Designing a nanobody against a penicillinase repressor

A tryptophan sits in a loop of this penicillinase repressor from Actinomycetota, beside a glycine and amid charged helices and strands. That patch is the site for a 112-residue nanobody. All the structures and binding effects described here are computed, and none has been measured.

The target sequence is MARVRGFGELEANIMDRLWNRDPETDATVRDIFDQLSVERHIAYTTVMSTMDNLHGKGWLSRERDGKAYRYRPTMTREQHSARLMLEALSGGGRSEAVLSHFVAQIDAAESADLRAALRRLARKSSRK

The starting nanobody is EVQLVESGGGLVQAGGSLRLSCVASGIDLRLSAIAWYRQPPGNERDWVATILFDGSNYADSVKGRFTVSRDNAKNTLYLQMNSLEPEDTATYYCWDLYNKIWGQGTLVTVSS

Predicted complex (target, then binder):
């Protein structure tokens, strides 16, 4: 899904491309423009201004390399997704009820991942 | 009533250290993603670091020299700046990425 909560359509597409790259690689405006141009009609300057805005909003870091900036995300897709989950839990009513509905809808693999994460948290607490 | 207030800036010699504070009001720090930015004189704001509940990220130019941390009891975020260089001279701002709020900034001047 290209649309991510808190982003406009183009911003979400750009973030998705950057998040799909290896974590240690960065990208120029040209790199992202070339990827997007395969799928849609878009101006280079529109991609450039959108990436500059994402940098100004804190979603991208950048470093100057000669005449071009190289961009990378300031957080992972998973870090952003976890924050969205916590926001929904905090603002969505009683947390017990929200969690009850959540666990009723997750699949077996997600349930296993959740149980593993909780076991790791419990082991950290018992080492005190 | 969401507000960010930076403090701790000042004049420091190259090689020295400073600790900046960002006091957050009306913000749940579990939900926050606070970034430090800096604006050198006559230049654009550049990202420095972001602190999340479960991690942090740094610009390449400051890795190993700057550290972000938080004190939840004081609802305050910190930027510890070590091994300062004249190029670190800037006004430093904190930015709440999700609430889209800037602080007012605090000036750091690093003399050679």
């Amino acid at each position: 899904m290209a649309r991510v909560r808190g982003f406009g359509e183009l911003e979400a597409n750009i973030m998705d491309r950057l998040w799909n790259r290896d974590p240690e690689t960065d990208a120029t405006v040209r790199d992202i423009f070339d990827q997007l141009s395969v799928e849609r009609h878009i101006a280079y300057t529109t991609v450039m201004s959108t990436m500059d805005n994402l940098h100004g909003k804190g979603w991208l870091s950048r470093e100057r390399d000669g005449k071009a900036y190289r961009y990378r995300p300031t957080m992972t897709r998973e870090q952003h997704s976890a924050r969205l989950m916590l926001e929904a839990l905090s603002g969505g009513g009683r947390s017990e009820a929200v969690l009850s509905h959540f666990v009723a809808q997750i699949d077996a693999a997600e349930s296993a991942d959740l149980r593993a994460a909780l076991r790791r948290l419990a082991r950290k607490s018992s080492r005190k | 009533e969401v507000q960010l207030v930076e403090s701790g800036g000042g004049l420091v010699q190259a090689g020295g250290s400073l600790r900046l504070s960002c006091v957050a009001s009306g913000i749940d720090l579990r939900l926050s993603a606070i970034a430090w930015y800096r604006q050198p004189p006559g230049n654009e704001r550049d990202w420095v670091a972001t602190i999340l509940f479960d991690g942090s990220n740094y610009a390449d130019s400051v890795k190993g020299r700057f550290t972000v941390s938080r004190d939840n009891a004081k609802n305050t975020l910190y930027l510890q700046m070590n091994s300062l260089e004249p190029e670190d001279t800037a006004t430093y701002y904190c930015w709440d990425l999700y609430n889209k709020i800037w602080g007012q900034g605090t000036l750091v001047t690093v003399s050679s």

Residues are numbered sequentially along each chain, without an antibody numbering scheme, and mutations always belong to the nanobody. In the starting model, its CDR3 loop covers the target's Lys57, Gly58 and Trp59. CDR1 meets the helix carrying Arg83 and Leu86, CDR2 lies by Thr74, Met75 and Gln79, and the framework reaches His55 and the strands around Arg62.

What does L97G do to CDR3? The nanobody's Leu97 rests against the target's Gly58 and Trp59. The mutant ranks worse, and no reliable binding pose emerges. Glycine probably leaves a nonpolar patch uncovered while making the loop more flexible.

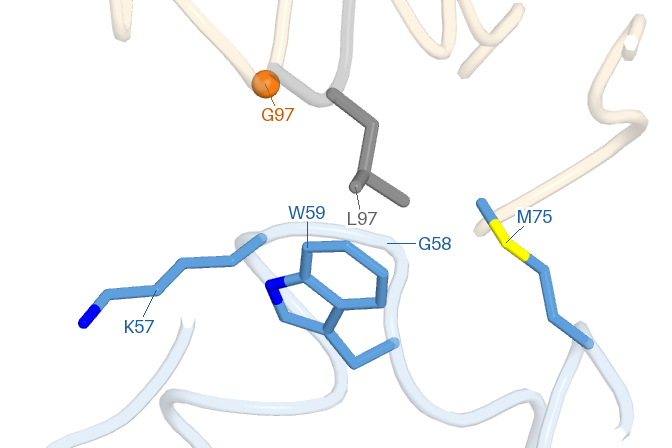
L97G near the target's Gly58 and Trp59, with the old side chain in gray, the new one in orange and target residues in blue. Only one of the repeated predictions is pictured each time, with dashes for its possible hydrogen bonds; some don't hold up in repeat predictions, and the text doesn't count them.

How does A59V fare at the end of CDR2? The nanobody's Ala59 only grazes the target's Glu63. Predicted affinity rises sharply, making this the best design so far. Valine sits firmly against Glu63, and the nanobody's Trp47 gains a backbone hydrogen bond to the target's His55. The extra methyl groups probably fill a gap beside the glutamate's carbon chain.

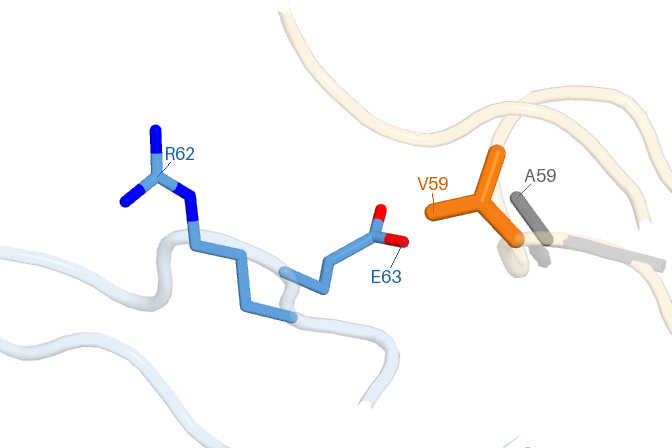
A59V beside the target's Arg62 and Glu63.

What about L31F in CDR1? Leu31 touches the target's Leu86 and Glu87, and its backbone hydrogen-bonds to Arg83. Predicted binding is reduced. Phenylalanine keeps the Arg83 and Leu86 contacts but loses Glu87. The nanobody's Phe53 gains contact with the target's Ala82 and Leu86, while its Arg30 lets go of Leu86 and Ser90. The ring seems to disturb how CDR1 lies along the helix.

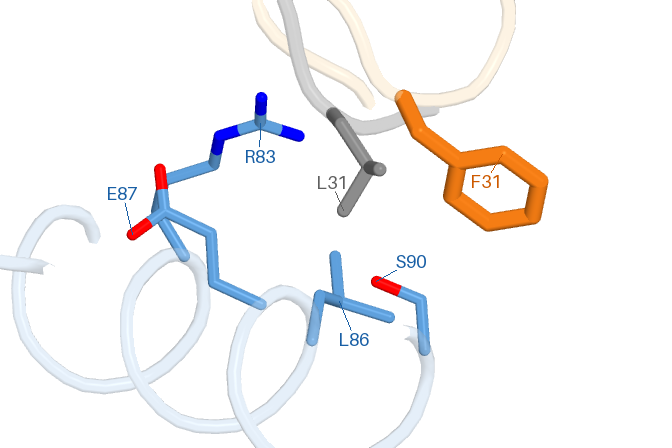
L31F with the target's Arg83, Leu86, Glu87 and Ser90.

What happens with L52A, L97D and Y98R together? Leu52 lies against the target's Met75 and Gln79, Leu97 covers Gly58 and Trp59, and Tyr98 touches Trp59, His80 and Arg83, with a hydrogen bond to His80. The mutant ranks far worse and has no dependable pose. Trading nonpolar surface for charge probably suits this patch poorly, though no single mutation can be blamed.

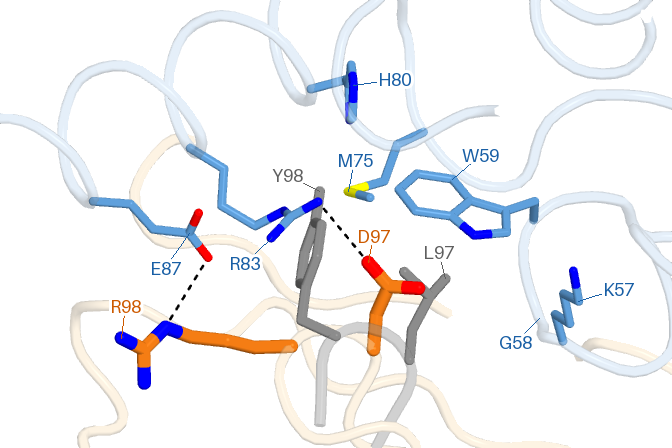
L97D and Y98R near the target's Trp59, His80 and Arg83.

How do L52S and L97F compare? They replace the leucines facing the target's Met75 and Trp59, respectively. Predicted affinity falls steeply, and the model cannot place the nanobody with confidence. Serine may cover too little, or phenylalanine may be too bulky.

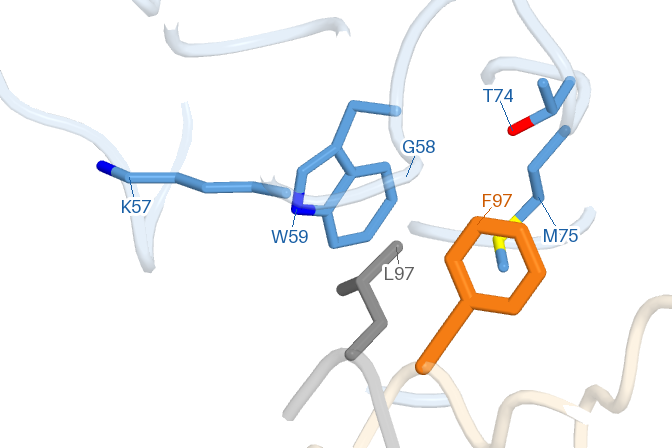
L97F near the target's Gly58, Trp59 and Met75.

What follows from Y98F, which removes only a hydroxyl group? Tyr98 sits among the target's Trp59, His80 and Arg83 and hydrogen-bonds to His80. This is expected to be a much weaker binder, with no trustworthy pose. Since nothing else changes, the hydroxyl appears essential, most likely as the partner for His80.

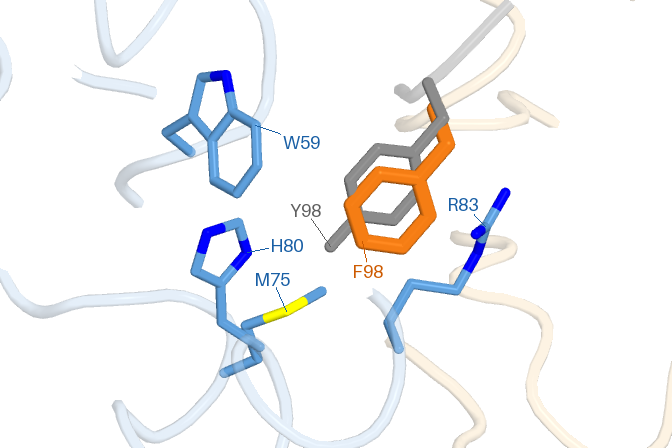
Y98F with the target's Trp59, His80 and Arg83.

What about R30N with Y98H? Arg30 starts out touching the target's Leu86 and hydrogen-bonding to Ser90, while Tyr98 bonds to His80. Predicted binding is greatly reduced, and the pose is uncertain. Histidine can form hydrogen bonds but may be too short to stand in for tyrosine. The loss of arginine could also contribute.

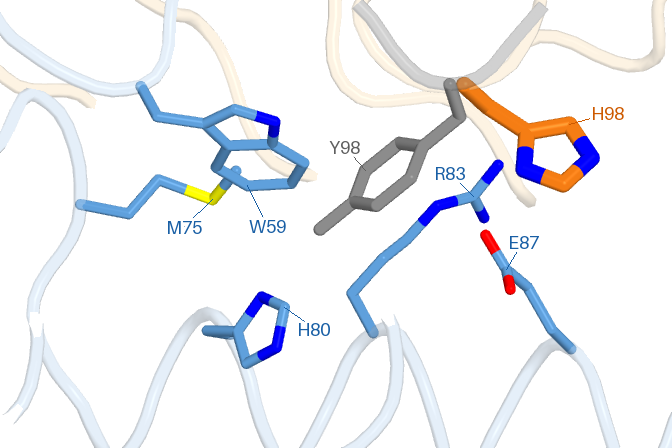
Y98H near the target's Trp59, His80 and Arg83.

How does CDR2 respond to T50S and D54H? Thr50 just brushes the target's Thr74, and Asp54 does the same at Gln79. The pair ranks far worse and yields no convincing pose. Such light contacts do not explain the drop, so these residues may help shape the loop.

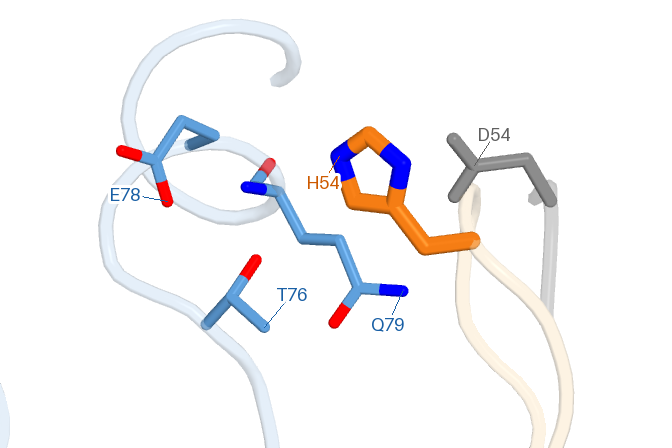
D54H laid onto the earlier design's pose, near the target's Thr76, Glu78 and Gln79.

What do L29F, W95Y and K100E do together? Leu29 and Lys100 have no lasting target contact, whereas Trp95 leans on the target's Lys57 and hydrogen-bonds to its backbone. Predicted affinity increases, and all three are carried forward. Tyr95 still leans on Lys57 without that bond, Glu100 grazes Lys57, and Phe29 makes no steady contact. The nanobody also loses Asp46's salt bridge to the target's Arg62 and Trp47's bond to His55. Swapping a positive charge for a negative one near Lys57 may help, but the credit cannot be divided.

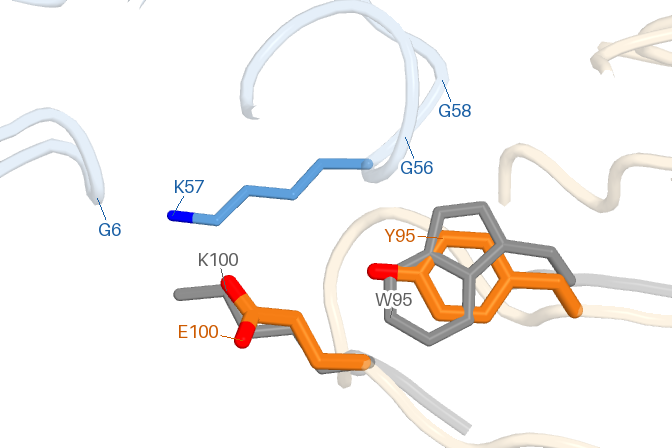
W95Y and K100E around the target's Gly56, Lys57 and Gly58.

What is the effect of Y95P and L97P? Tyr95 rests on the target's Lys57, and Leu97 on Gly58 and Trp59. Predicted affinity decreases greatly. Pro95 has no stable contact, Pro97 meets Lys57 instead, and the nanobody's Tyr98 loses the target's His80. Framework bonds gained to the target's Arg62 and Glu63 do not compensate. Proline restricts the backbone, so the pair probably bends CDR3 out of position.

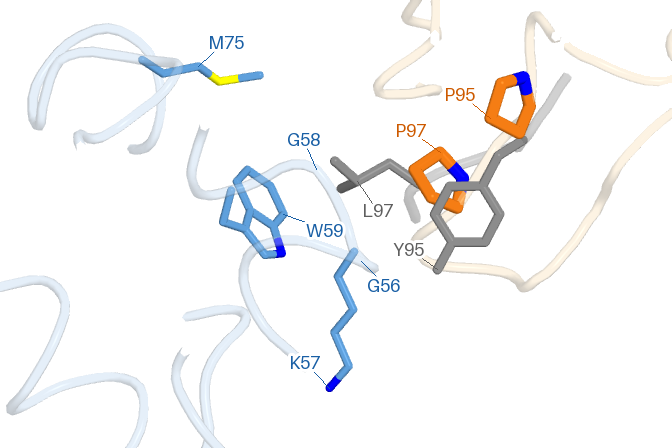
L97P and Y95P near the target's Lys57, Gly58 and Trp59.

How about D28R with L97I? Asp28 makes no regular target contact, and Leu97 covers the target's Gly58 and Trp59. The mutant ranks better and becomes the best design so far. Ile97 covers the same residues, Arg28 just reaches the target's Ser90, and the nanobody's Asp46 and Trp47 recover their bonds to Arg62 and His55. Isoleucine branches closer to the backbone and may steady the loop, although the arginine could share the credit.

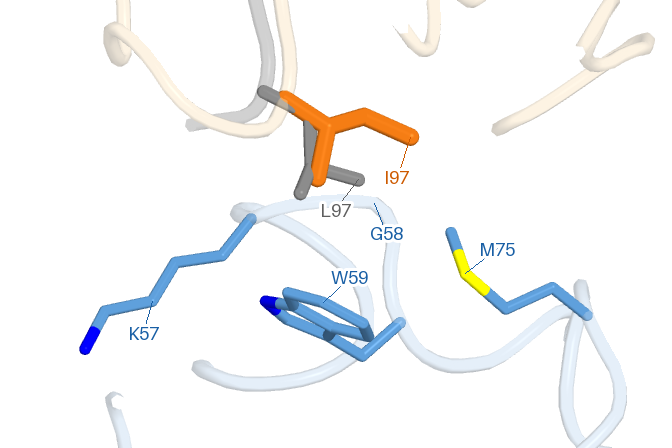
L97I beside the target's Gly58, Trp59 and Met75.

What does A33P change in CDR1? Ala33 lies at the edge of contact with the target's Met75. The mutant is expected to be a weaker binder. Proline presses against Met75, and the nanobody's Asp46 gains a hydrogen bond to the target's His55. However, its Leu52 loses the target's Gln79 and its Asp60 loses a salt bridge to Arg72. The local gain seems to shift the wider interface.

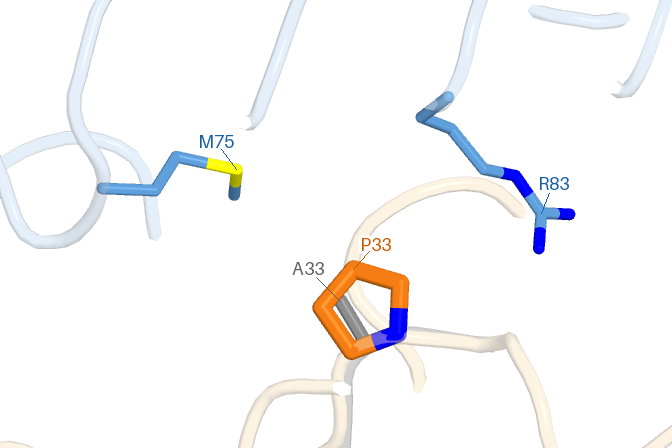
A33P near the target's Met75 and Arg83.

How do T50P, L52D and D54G fare in CDR2? Leu52 rests on the target's Met75 and Gln79, while Thr50 and Asp54 skim Thr74 and Gln79. Predicted binding is reduced. The new aspartate hydrogen-bonds to Gln79, but the proline and glycine make no steady contact. The nanobody's Ala33 and Ile51 now meet Met75 and its Ser32 bonds to the target's Arg83, while its Tyr37 loses hydrogen bonds to the backbone of His55 and Gly58. The interface appears to rearrange at a net cost.

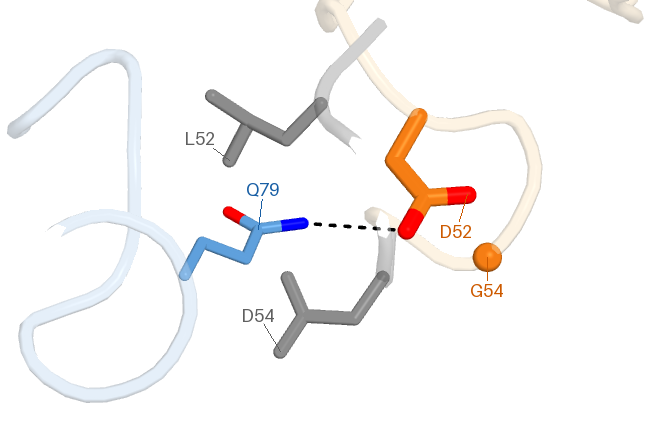
L52D and D54G by the target's Gln79, with the old binder laid onto the new pose.

What happens with L31T and I97G? Leu31 now lies against the target's Arg83 and Leu86, and Ile97 against Gly58 and Trp59. Predicted affinity falls a long way, and no credible pose is found. Both mutations remove nonpolar bulk, and glycine at 97 has already ranked worse alone, so it is a likely contributor.

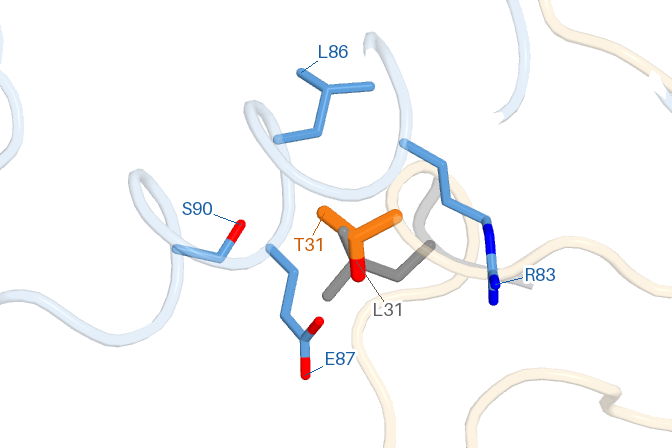
L31T near the target's Arg83, Leu86, Glu87 and Ser90.

What about N57K, V59A and Y95W? The nanobody's Asn57 hydrogen-bonds to the backbone of the target's Thr74, Val59 rests on Glu63, and Tyr95 on Lys57. This mutant ranks far worse. The new lysine touches Thr74 and bonds to the backbone of the target's Pro73, alanine hardly reaches Glu63, and tryptophan regains its bond to the Lys57 backbone. The nanobody's Asp46 and Trp47 lose their bonds to Arg62 and His55. Undoing the valine plausibly explains part of the loss.

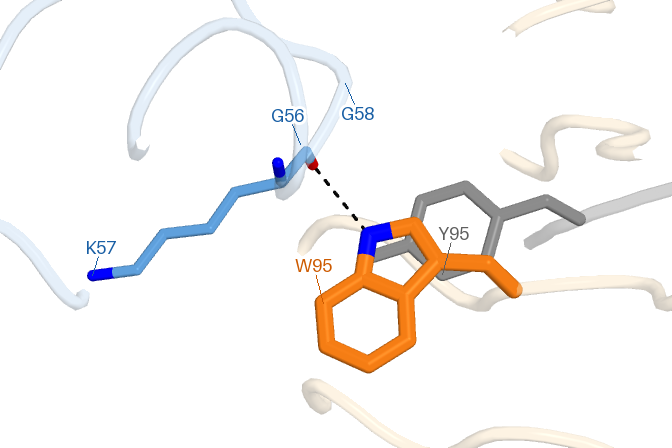
Y95W beside the target's Gly56, Lys57 and Gly58.

How does Y95W do alongside I97L? Tyr95 and Ile97 together cover the target's Lys57, Gly58 and Trp59. Predicted binding is much reduced. Yet tryptophan adds its hydrogen bond to the Lys57 backbone, leucine also reaches the target's Met75, and the nanobody's Phe53 meets Ala82. These added contacts do not explain the result.

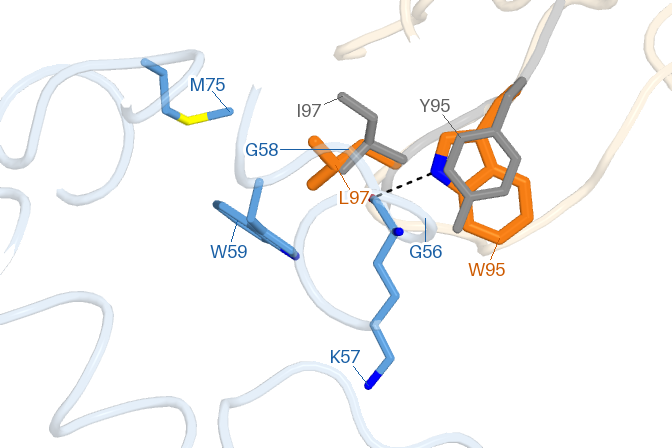
I97L and Y95W near the target's Lys57, Gly58, Trp59 and Met75.

And I97L paired with R28S? Ile97 sits on the target's Gly58 and Trp59, and Arg28 lightly touches Ser90. The mutant is expected to be a far weaker binder. Serine has no steady contact, and leucine again extends to Met75. Both mutants that restore leucine fare badly, which suggests that isoleucine fits better, though that swap is never tested alone.

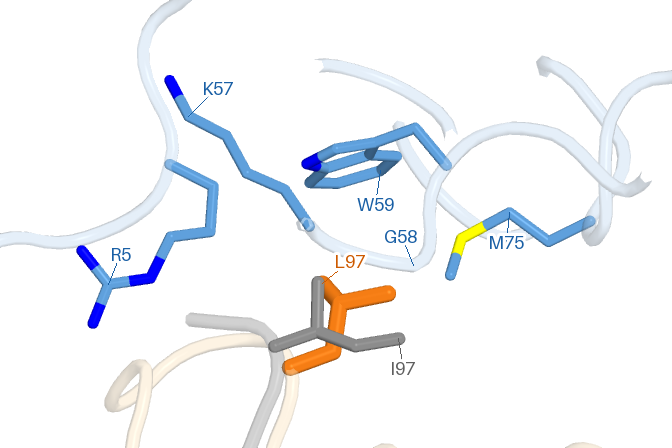
I97L with the target's Gly58, Trp59 and Met75.

What comes of R30K, T50F and Y98L? Arg30 now only brushes the target's Leu86, Thr50 grazes Thr74, and Tyr98 holds Trp59, His80 and Arg83. Predicted affinity decreases sharply. Lys30 has no lasting contact, while Phe50 settles against Thr74 and Met75. Leu98 keeps Trp59 and Arg83 but loses His80, and the nanobody's Leu31 loses its backbone bond to Arg83. New target contacts from its Asp46 and Phe53 do not make up the difference. The pattern fits a need for tyrosine at 98, without isolating it.

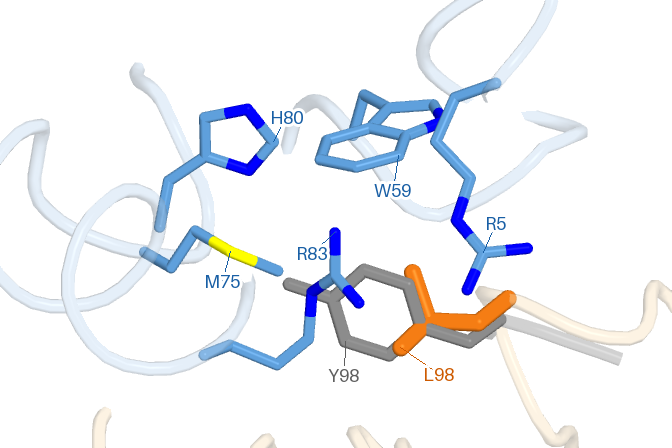
Y98L near the target's Trp59, His80 and Arg83.

What does N99E do in CDR3? Asn99 has no consistent contact with the target. Predicted binding is essentially unchanged, and the mutation is not kept. Glutamate makes no steady contact either, so the position probably faces solvent.

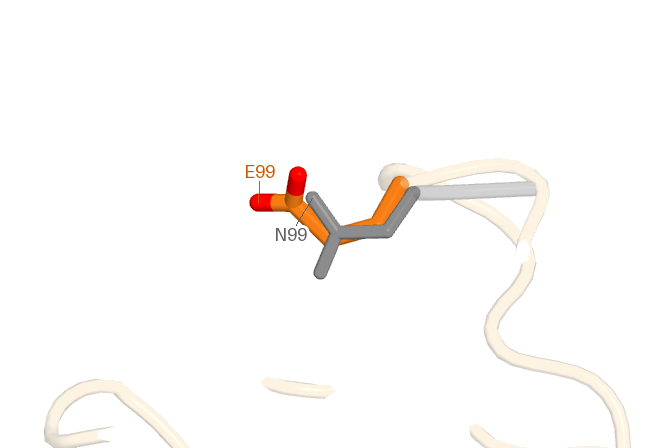
N99E, with no target residue close enough to be drawn.

The best design overall is the one made by adding D28R and L97I, which also carries L29F, A59V, W95Y and K100E. It ranks far better than the starting nanobody, and its interface is predicted with confidence.

Its sequence is EVQLVESGGGLVQAGGSLRLSCVASGIRFRLSAIAWYRQPPGNERDWVATILFDGSNYVDSVKGRFTVSRDNAKNTLYLQMNSLEPEDTATYYCYDIYNEIWGQGTLVTVSS

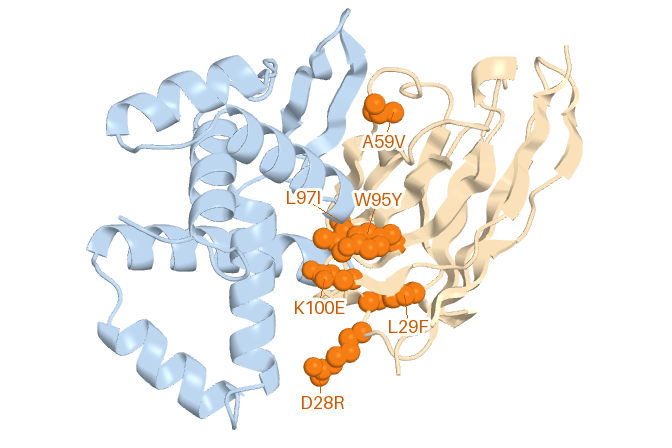
The final complex, with the target in pale blue, the nanobody in pale orange and the side chains that differ from the start as orange spheres.

The predictions favor a nanobody that covers the target's Trp59 with a precisely shaped CDR3. Position 98 wants tyrosine, with a ring to lie against Trp59 and Arg83 and a hydroxyl to reach His80. Position 97 wants a medium-sized nonpolar side chain over Gly58 and Trp59, probably isoleucine. Tyrosine at 95 and glutamate at 100 suit the target's Lys57, though that evidence comes from combined mutations.

Outside CDR3, the clearest predicted gain is valine at 59, against the target's Glu63. The favored design also keeps Leu31 on the target's Arg83 and Leu86, Leu52 on Met75 and Gln79, and Asn57 bonded to Thr74. Its framework supplies hydrogen bonds from Tyr37 and Trp47 to the target's His55, and salt bridges from Glu44 and Asp46 to Arg62 and from Asp60 to Arg72.

The predictions argue against replacing Tyr98, putting glycine at 97 or phenylalanine at 31, and adding prolines to the binding loops. A new contact is not enough in itself, since several mutants gain one and still rank worse.